Designing a minibinder against a PilZ domain-containing protein

The target was a PilZ domain-containing protein from Nitrospirota.

Target sequence: MAPHPYSRTYHRFPLFYPVIFGGAPFVGEGILANLSLMGCSVMSDREVLCGSDVRVSVLLPNQKPVLSIELGTIKWVQGHEFGVEFLRLPLEARQRLNSMLRIELIHLLKTRSNRNESPELLNRGR

Starting binder: QFLKLSELGVDFESEDEIWEYMFDEVEEEYEEEEKRNGKVSEEELEKIWDRVEEKYYPAFEKLAQ

All structures and outcomes described here were predicted by computation, and none was measured in the laboratory.

1. The first variant was Glu17Asp + Glu34Phe, both in helix 1 of the binder. Glu17 had only grazed target Tyr10, as Glu34 had target Ser113. Predicted affinity fell far below that of the starting design, which was retained. The variant could not be placed reliably on the target, and such marginal contacts did not explain the loss or show which edit caused it.

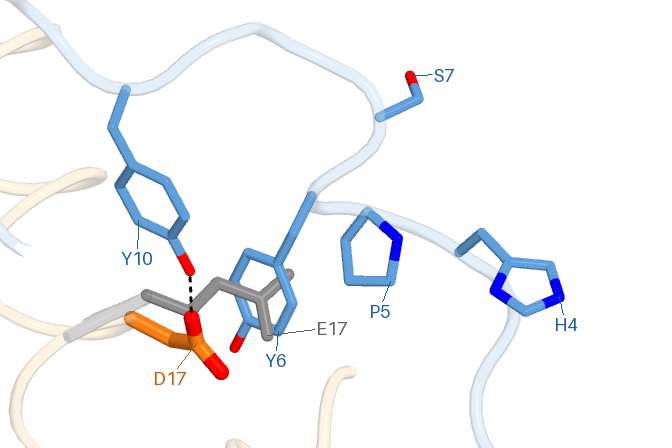
Glu17Asp with target His4, Pro5, Tyr6, Ser7 and Tyr10, showing the old side chain in gray, the new one in orange and target residues in blue. Dashes in these pictures mark polar contacts in a single prediction; the description keeps to bonds found in a majority of the models.

2. The binder was altered by Asp11Glu + Glu20Leu + Lys39Tyr. Loop residues Asp11 and Lys39 had no lasting contact with the target, whereas Glu20 in helix 1 lay against target Tyr10 and His11 and hydrogen-bonded to the histidine's backbone and side chain. The modelled grip was greatly loosened, and the edits were dropped. No credible complex emerged. A leucine side chain cannot form hydrogen bonds, which made Glu20Leu the main suspect, although it was not tested alone.

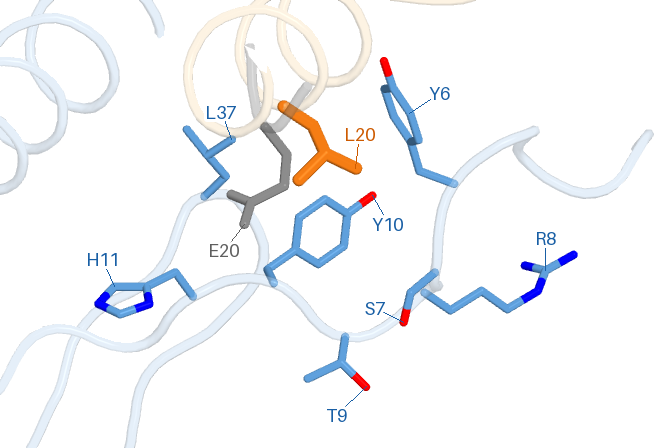
Glu20Leu with target residues including Tyr10, His11 and Leu37.

3. Glu34His replaced the helix 1 glutamate that brushed target Ser113. The variant was expected to come out about level with the starting design and was not adopted. His34 made only glancing contact with target Asn116 and Glu117, so one weak, peripheral interaction had apparently been traded for another.

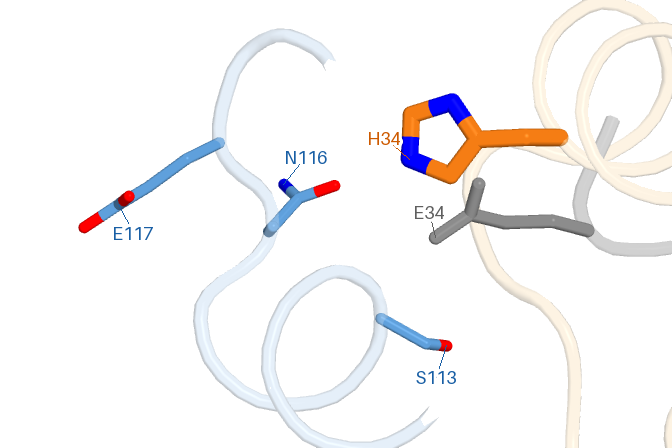
Glu34His with target Ser113, Asn116 and Glu117.

4. Leu45Lys changed a helix 2 residue that rested against target Ile106 and Lys110. Predicted binding dropped sharply, and leucine stayed. No dependable binding geometry was found. The edit probably put a positive charge where a nonpolar group was needed, beside a hydrophobic isoleucine and a like-charged lysine on the target.

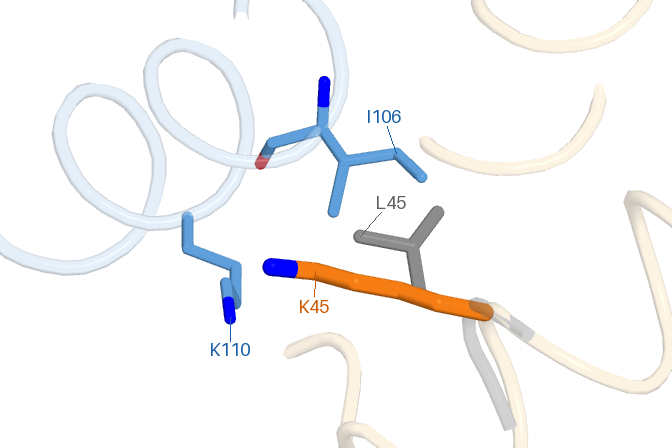
Leu45Lys superimposed on the earlier design's pose, with target Ile106 and Lys110.

5. Glu13Arg + Glu42Tyr changed a loop residue that touched target Tyr6 and a helix 2 residue that formed a salt bridge with target Lys110. The pair was a predicted improvement for binding and became the best design so far. The binder shifted on the target, and Arg13 had no persistent partner. Tyr42 lay against target Ile106 and Lys110, and the backbone of binder Val40 gained a hydrogen bond to that lysine. An aromatic ring can cover both an isoleucine and the hydrocarbon stem of a lysine, which may have outweighed the lost salt bridge, but the contributions of the two edits were not separated.

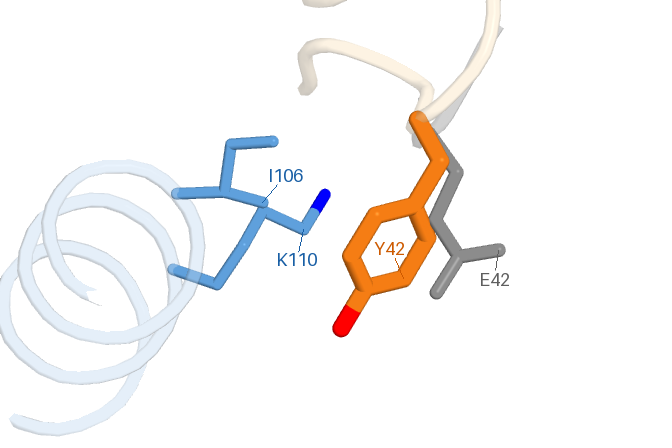
Glu42Tyr with target Ile106 and Lys110.

6. Phe23Leu altered the middle of helix 1, where the phenyl ring sat among target His11, Phe13, Leu37, Leu101, Arg102 and Leu105. Predicted affinity went down steeply relative to the best design so far, so Phe23 was kept. The variant had no well-defined place on the target. Leucine is also hydrophobic, but it probably lacked the size and flat face needed to fill this largely nonpolar pocket.

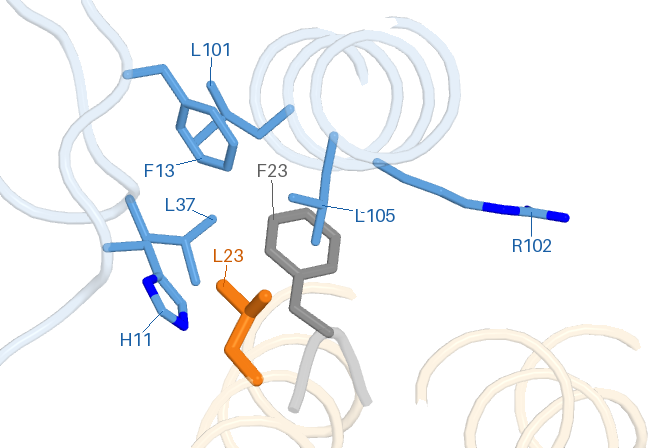
Phe23Leu with target His11, Phe13, Leu37, Leu101, Arg102 and Leu105.

7. Glu34His was next made in the design carrying Arg13 and Tyr42, where Glu34 hydrogen-bonded to target Ser113. The computed grip was much weaker, and the edit was rejected. The new contacts could not be assigned with confidence. The same edit had been neutral in variant 3, when Glu34 scarcely reached the serine, so its cost may have depended on the role the glutamate had acquired in the shifted complex.

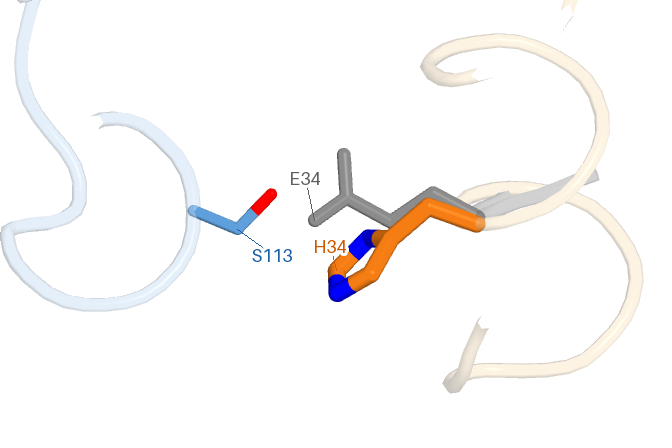
Glu34His overlaid on the earlier design's pose, with target Ser113.

8. Tyr30Phe removed a hydroxyl group from helix 1. Tyr30 had leaned on target Leu109 and Lys110 and hydrogen-bonded to target Ser113 and the Leu109 backbone. The variant was predicted to come out ahead of the best design so far and replaced it. Phe30 contacted target Leu109 and Ser113. The backbone of binder Val40 now hydrogen-bonded to Ser113, binder Glu34 switched from that serine to target Asn116, and binder Lys39 met target Glu117, while binder Glu53 lost its salt bridge to target Arg102. The ring seemed to be the useful part of residue 30, and removing the hydroxyl may have let neighbouring polar groups pair more favourably.

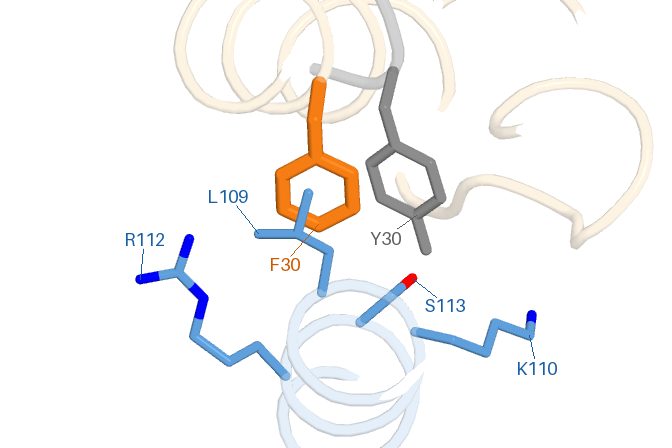
Tyr30Phe with target Leu109, Lys110, Arg112 and Ser113.

9. Leu45Gln replaced the helix 2 leucine, which by then touched target Ile106, Leu109 and Lys110. Modelled binding dropped heavily, and the edit was discarded. No convincing docked arrangement remained. Glutamine is uncharged, so repulsion could not account for both this result and that of Leu45Lys. The likelier common cause was a polar group facing a hydrophobic stretch of the target helix.

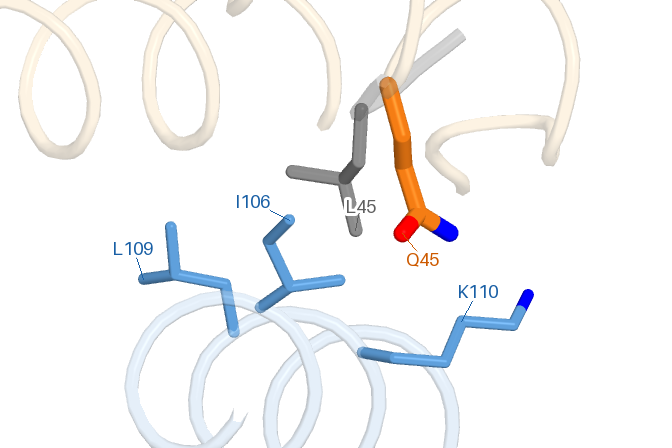
Leu45Gln placed on the earlier design's pose, with target Ile106, Leu109 and Lys110.

10. Leu8Gln + Glu46Ala changed a loop leucine with no regular target partner and a helix 2 glutamate that formed a salt bridge with target Arg102. Together they were a large setback for predicted binding and were not carried forward. Neither new residue engaged the target steadily. The binder moved, losing the hydrogen bonds from its Glu34 to target Asn116 and from its Val40 backbone to target Ser113. The salt bridge may have held helix 2 in position, although an effect of Leu8Gln on the binder's own fold could not be excluded.

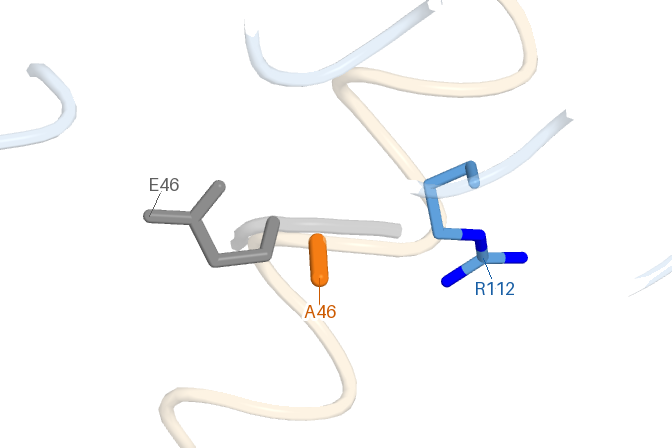
Glu46Ala with target Arg112, the old binder being superimposed on the new pose.

11. Phe23Leu + Phe30Arg + Ser41Tyr changed the binder's pocket-filling ring, the ring lying against target Leu109 and Ser113, and a loop serine that just reached target Lys110. Predicted affinity went far down, leaving the best design so far unchanged. The complex could not be modelled reliably. Phe23Leu alone had already caused a large loss, so little could be learned about the other two edits.

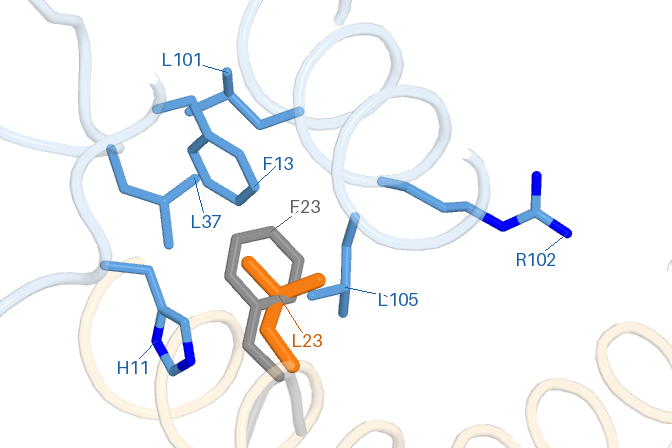
Phe23Leu overlaid on the earlier design's pose, with target residues including Phe13, Leu37, Leu101 and Leu105.

12. Helix 1 was altered by Asp16Ala + Glu20Gln + Glu34His. Asp16 had hydrogen-bonded to target Tyr10 and touched target Met38, Glu20 had bonded to the backbone and side chain of target His11, and Glu34 to target Asn116. The predicted grip tightened, and all three edits entered the best design so far. Ala16 nestled against target Tyr10 and Met38, Gln20 kept the Tyr10 contact and the bond to the His11 backbone, and His34 rested on target Ser113. Binder Glu15 gained a hydrogen bond to target Asn98, while binder Phe23 and Glu27 lost their contacts with His11. Alanine plausibly suited its nonpolar neighbours, and glutamine, unlike the leucine of variant 2, could still hydrogen-bond. No single edit could be credited, and His34 had been neutral or harmful in other backgrounds.

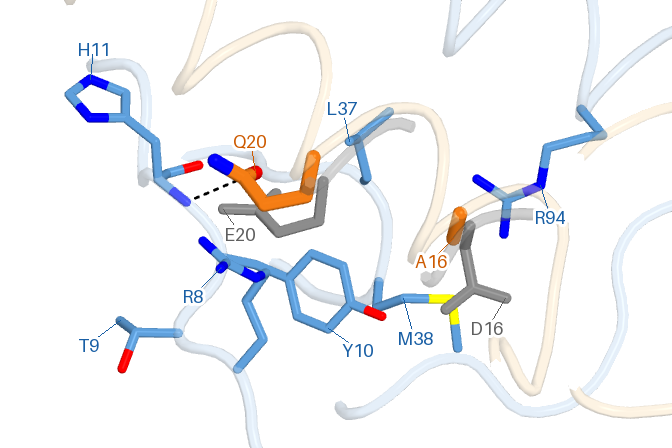
Glu20Gln and Asp16Ala with target residues including Tyr10, His11, Leu37 and Met38.

13. Val10Ala + Glu17Ala + Phe23Lys replaced a loop valine without stable target contacts, the glutamate that skimmed target Tyr10, and the ring set among target Phe13, Leu37, Leu101, Arg102 and Leu105. The variant was expected to finish far behind the best design so far and was set aside. The new alanines engaged the target as little as their predecessors, and Lys23 reached only target His11 and Leu105. The binder shifted, bringing its Ala16, Trp19 and Trp49 against target Leu37, Leu101 and Leu105, respectively, and parting its Tyr21 from target Arg8. Exchanging the pocket's aromatic ring for a charged chain was the most likely cause, consistent with variant 6.

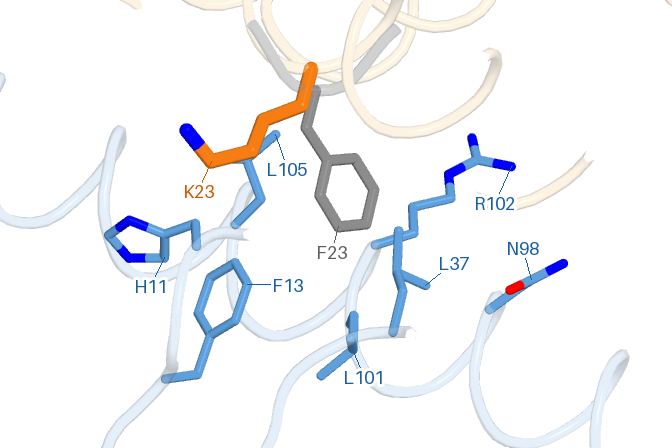
Phe23Lys with target residues including His11, Phe13, Leu37, Leu101 and Leu105.

14. Tyr21Phe took the hydroxyl from a helix 1 residue lying against target Arg8. Computed binding stayed about level, and tyrosine was retained. Phe21 touched target Tyr6 instead, suggesting that neither the hydroxyl nor the particular partner mattered much.

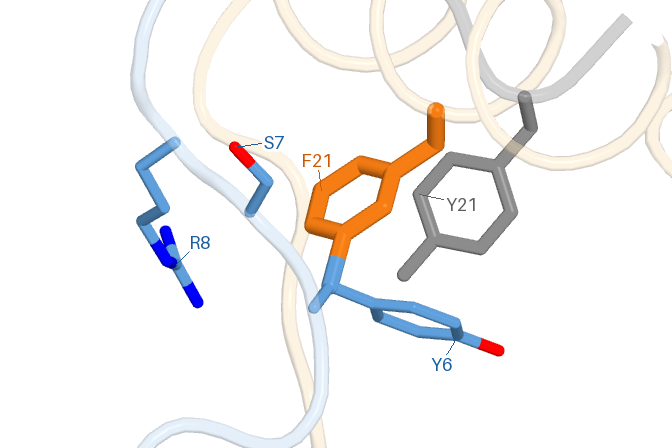
Tyr21Phe with target Tyr6, Ser7 and Arg8.

15. Glu15Met + Tyr42Trp edited both helices. Glu15 had hydrogen-bonded to target Asn98, while Tyr42 had covered target Ile106, His107 and Lys110 and hydrogen-bonded to the histidine. The pair was a predicted setback for binding and was not kept. Met15 lay against target Arg94, Trp42 covered the same residues as the tyrosine without the hydrogen bond, and binder Tyr21 lost contact with target Arg8. Added hydrophobic bulk apparently did not repay the lost polar interactions, though either edit could have been responsible.

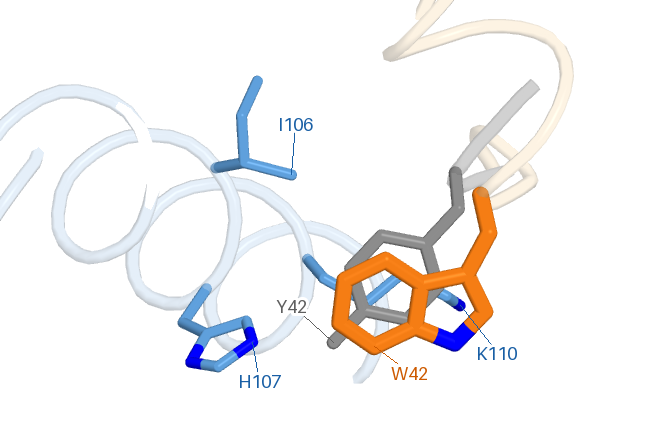
Tyr42Trp with target Ile106, His107 and Lys110.

16. Tyr21Ser removed the whole ring that rested on target Arg8. Predicted affinity stayed about the same, and the edit was not adopted. Ser21 made no consistent target contact. Binder Phe12 gained contacts with target Met38, Phe86 and Arg94, while binder Trp19 lost its contact with target Arg102. Together with variant 14, this suggested that position 21 was tolerant, although the Phe12 contacts may have offset a loss.

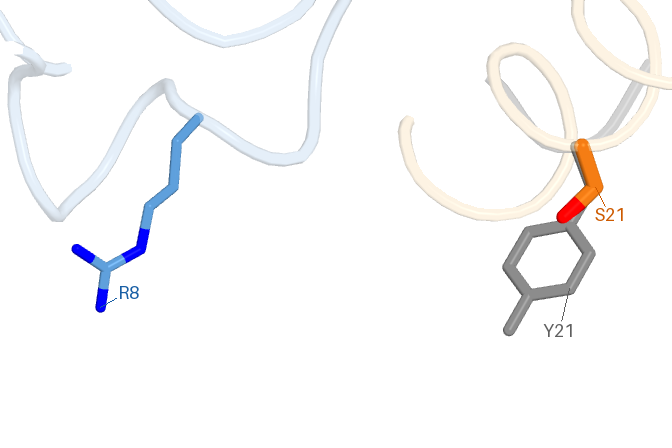
Tyr21Ser with target Arg8.

The best design overall was variant 12, which carried Glu13Arg + Asp16Ala + Glu20Gln + Tyr30Phe + Glu34His + Glu42Tyr. It was predicted to bind far better than the starting design, with a confidently modelled interface.

Final binder: QFLKLSELGVDFRSEAEIWQYMFDEVEEEFEEEHKRNGKVSYEELEKIWDRVEEKYYPAFEKLAQ

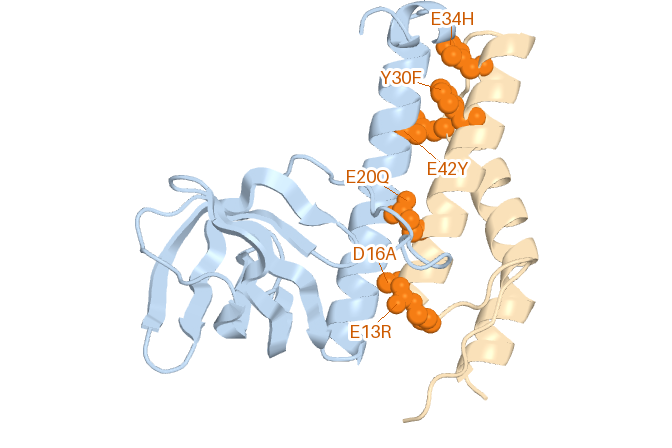
The final complex, with the target in pale blue, the binder in pale orange and side chains that differ from the start as orange spheres.

Against this target, the predictions favoured a binder built around hydrophobic anchors: an aromatic Phe23 in the pocket lined by target Phe13, Leu37, Leu101 and Leu105, and a nonpolar Leu45 against target Ile106 and Leu109. They preferred phenylalanine to tyrosine at binder position 30. With support only from combined edits, they also favoured Tyr42 for its ring and hydroxyl, a small Ala16, and a Gln20 able to hydrogen-bond to the target His11 backbone.

Around this core, the binder's acidic residues met target arginines, Asp24 with Arg8, Glu27 and Glu31 with Arg112, and Glu46 with Arg102. Binder Trp19 and Trp49 also flanked Arg102, though neither was edited. Binder position 21 appeared permissive, and position 34 depended on its background. The predictions argued most clearly against shrinking Phe23 or making position 45 polar, and more tentatively against placing a charge at 23 or removing the polar interactions at 15, 20, 42 and 46.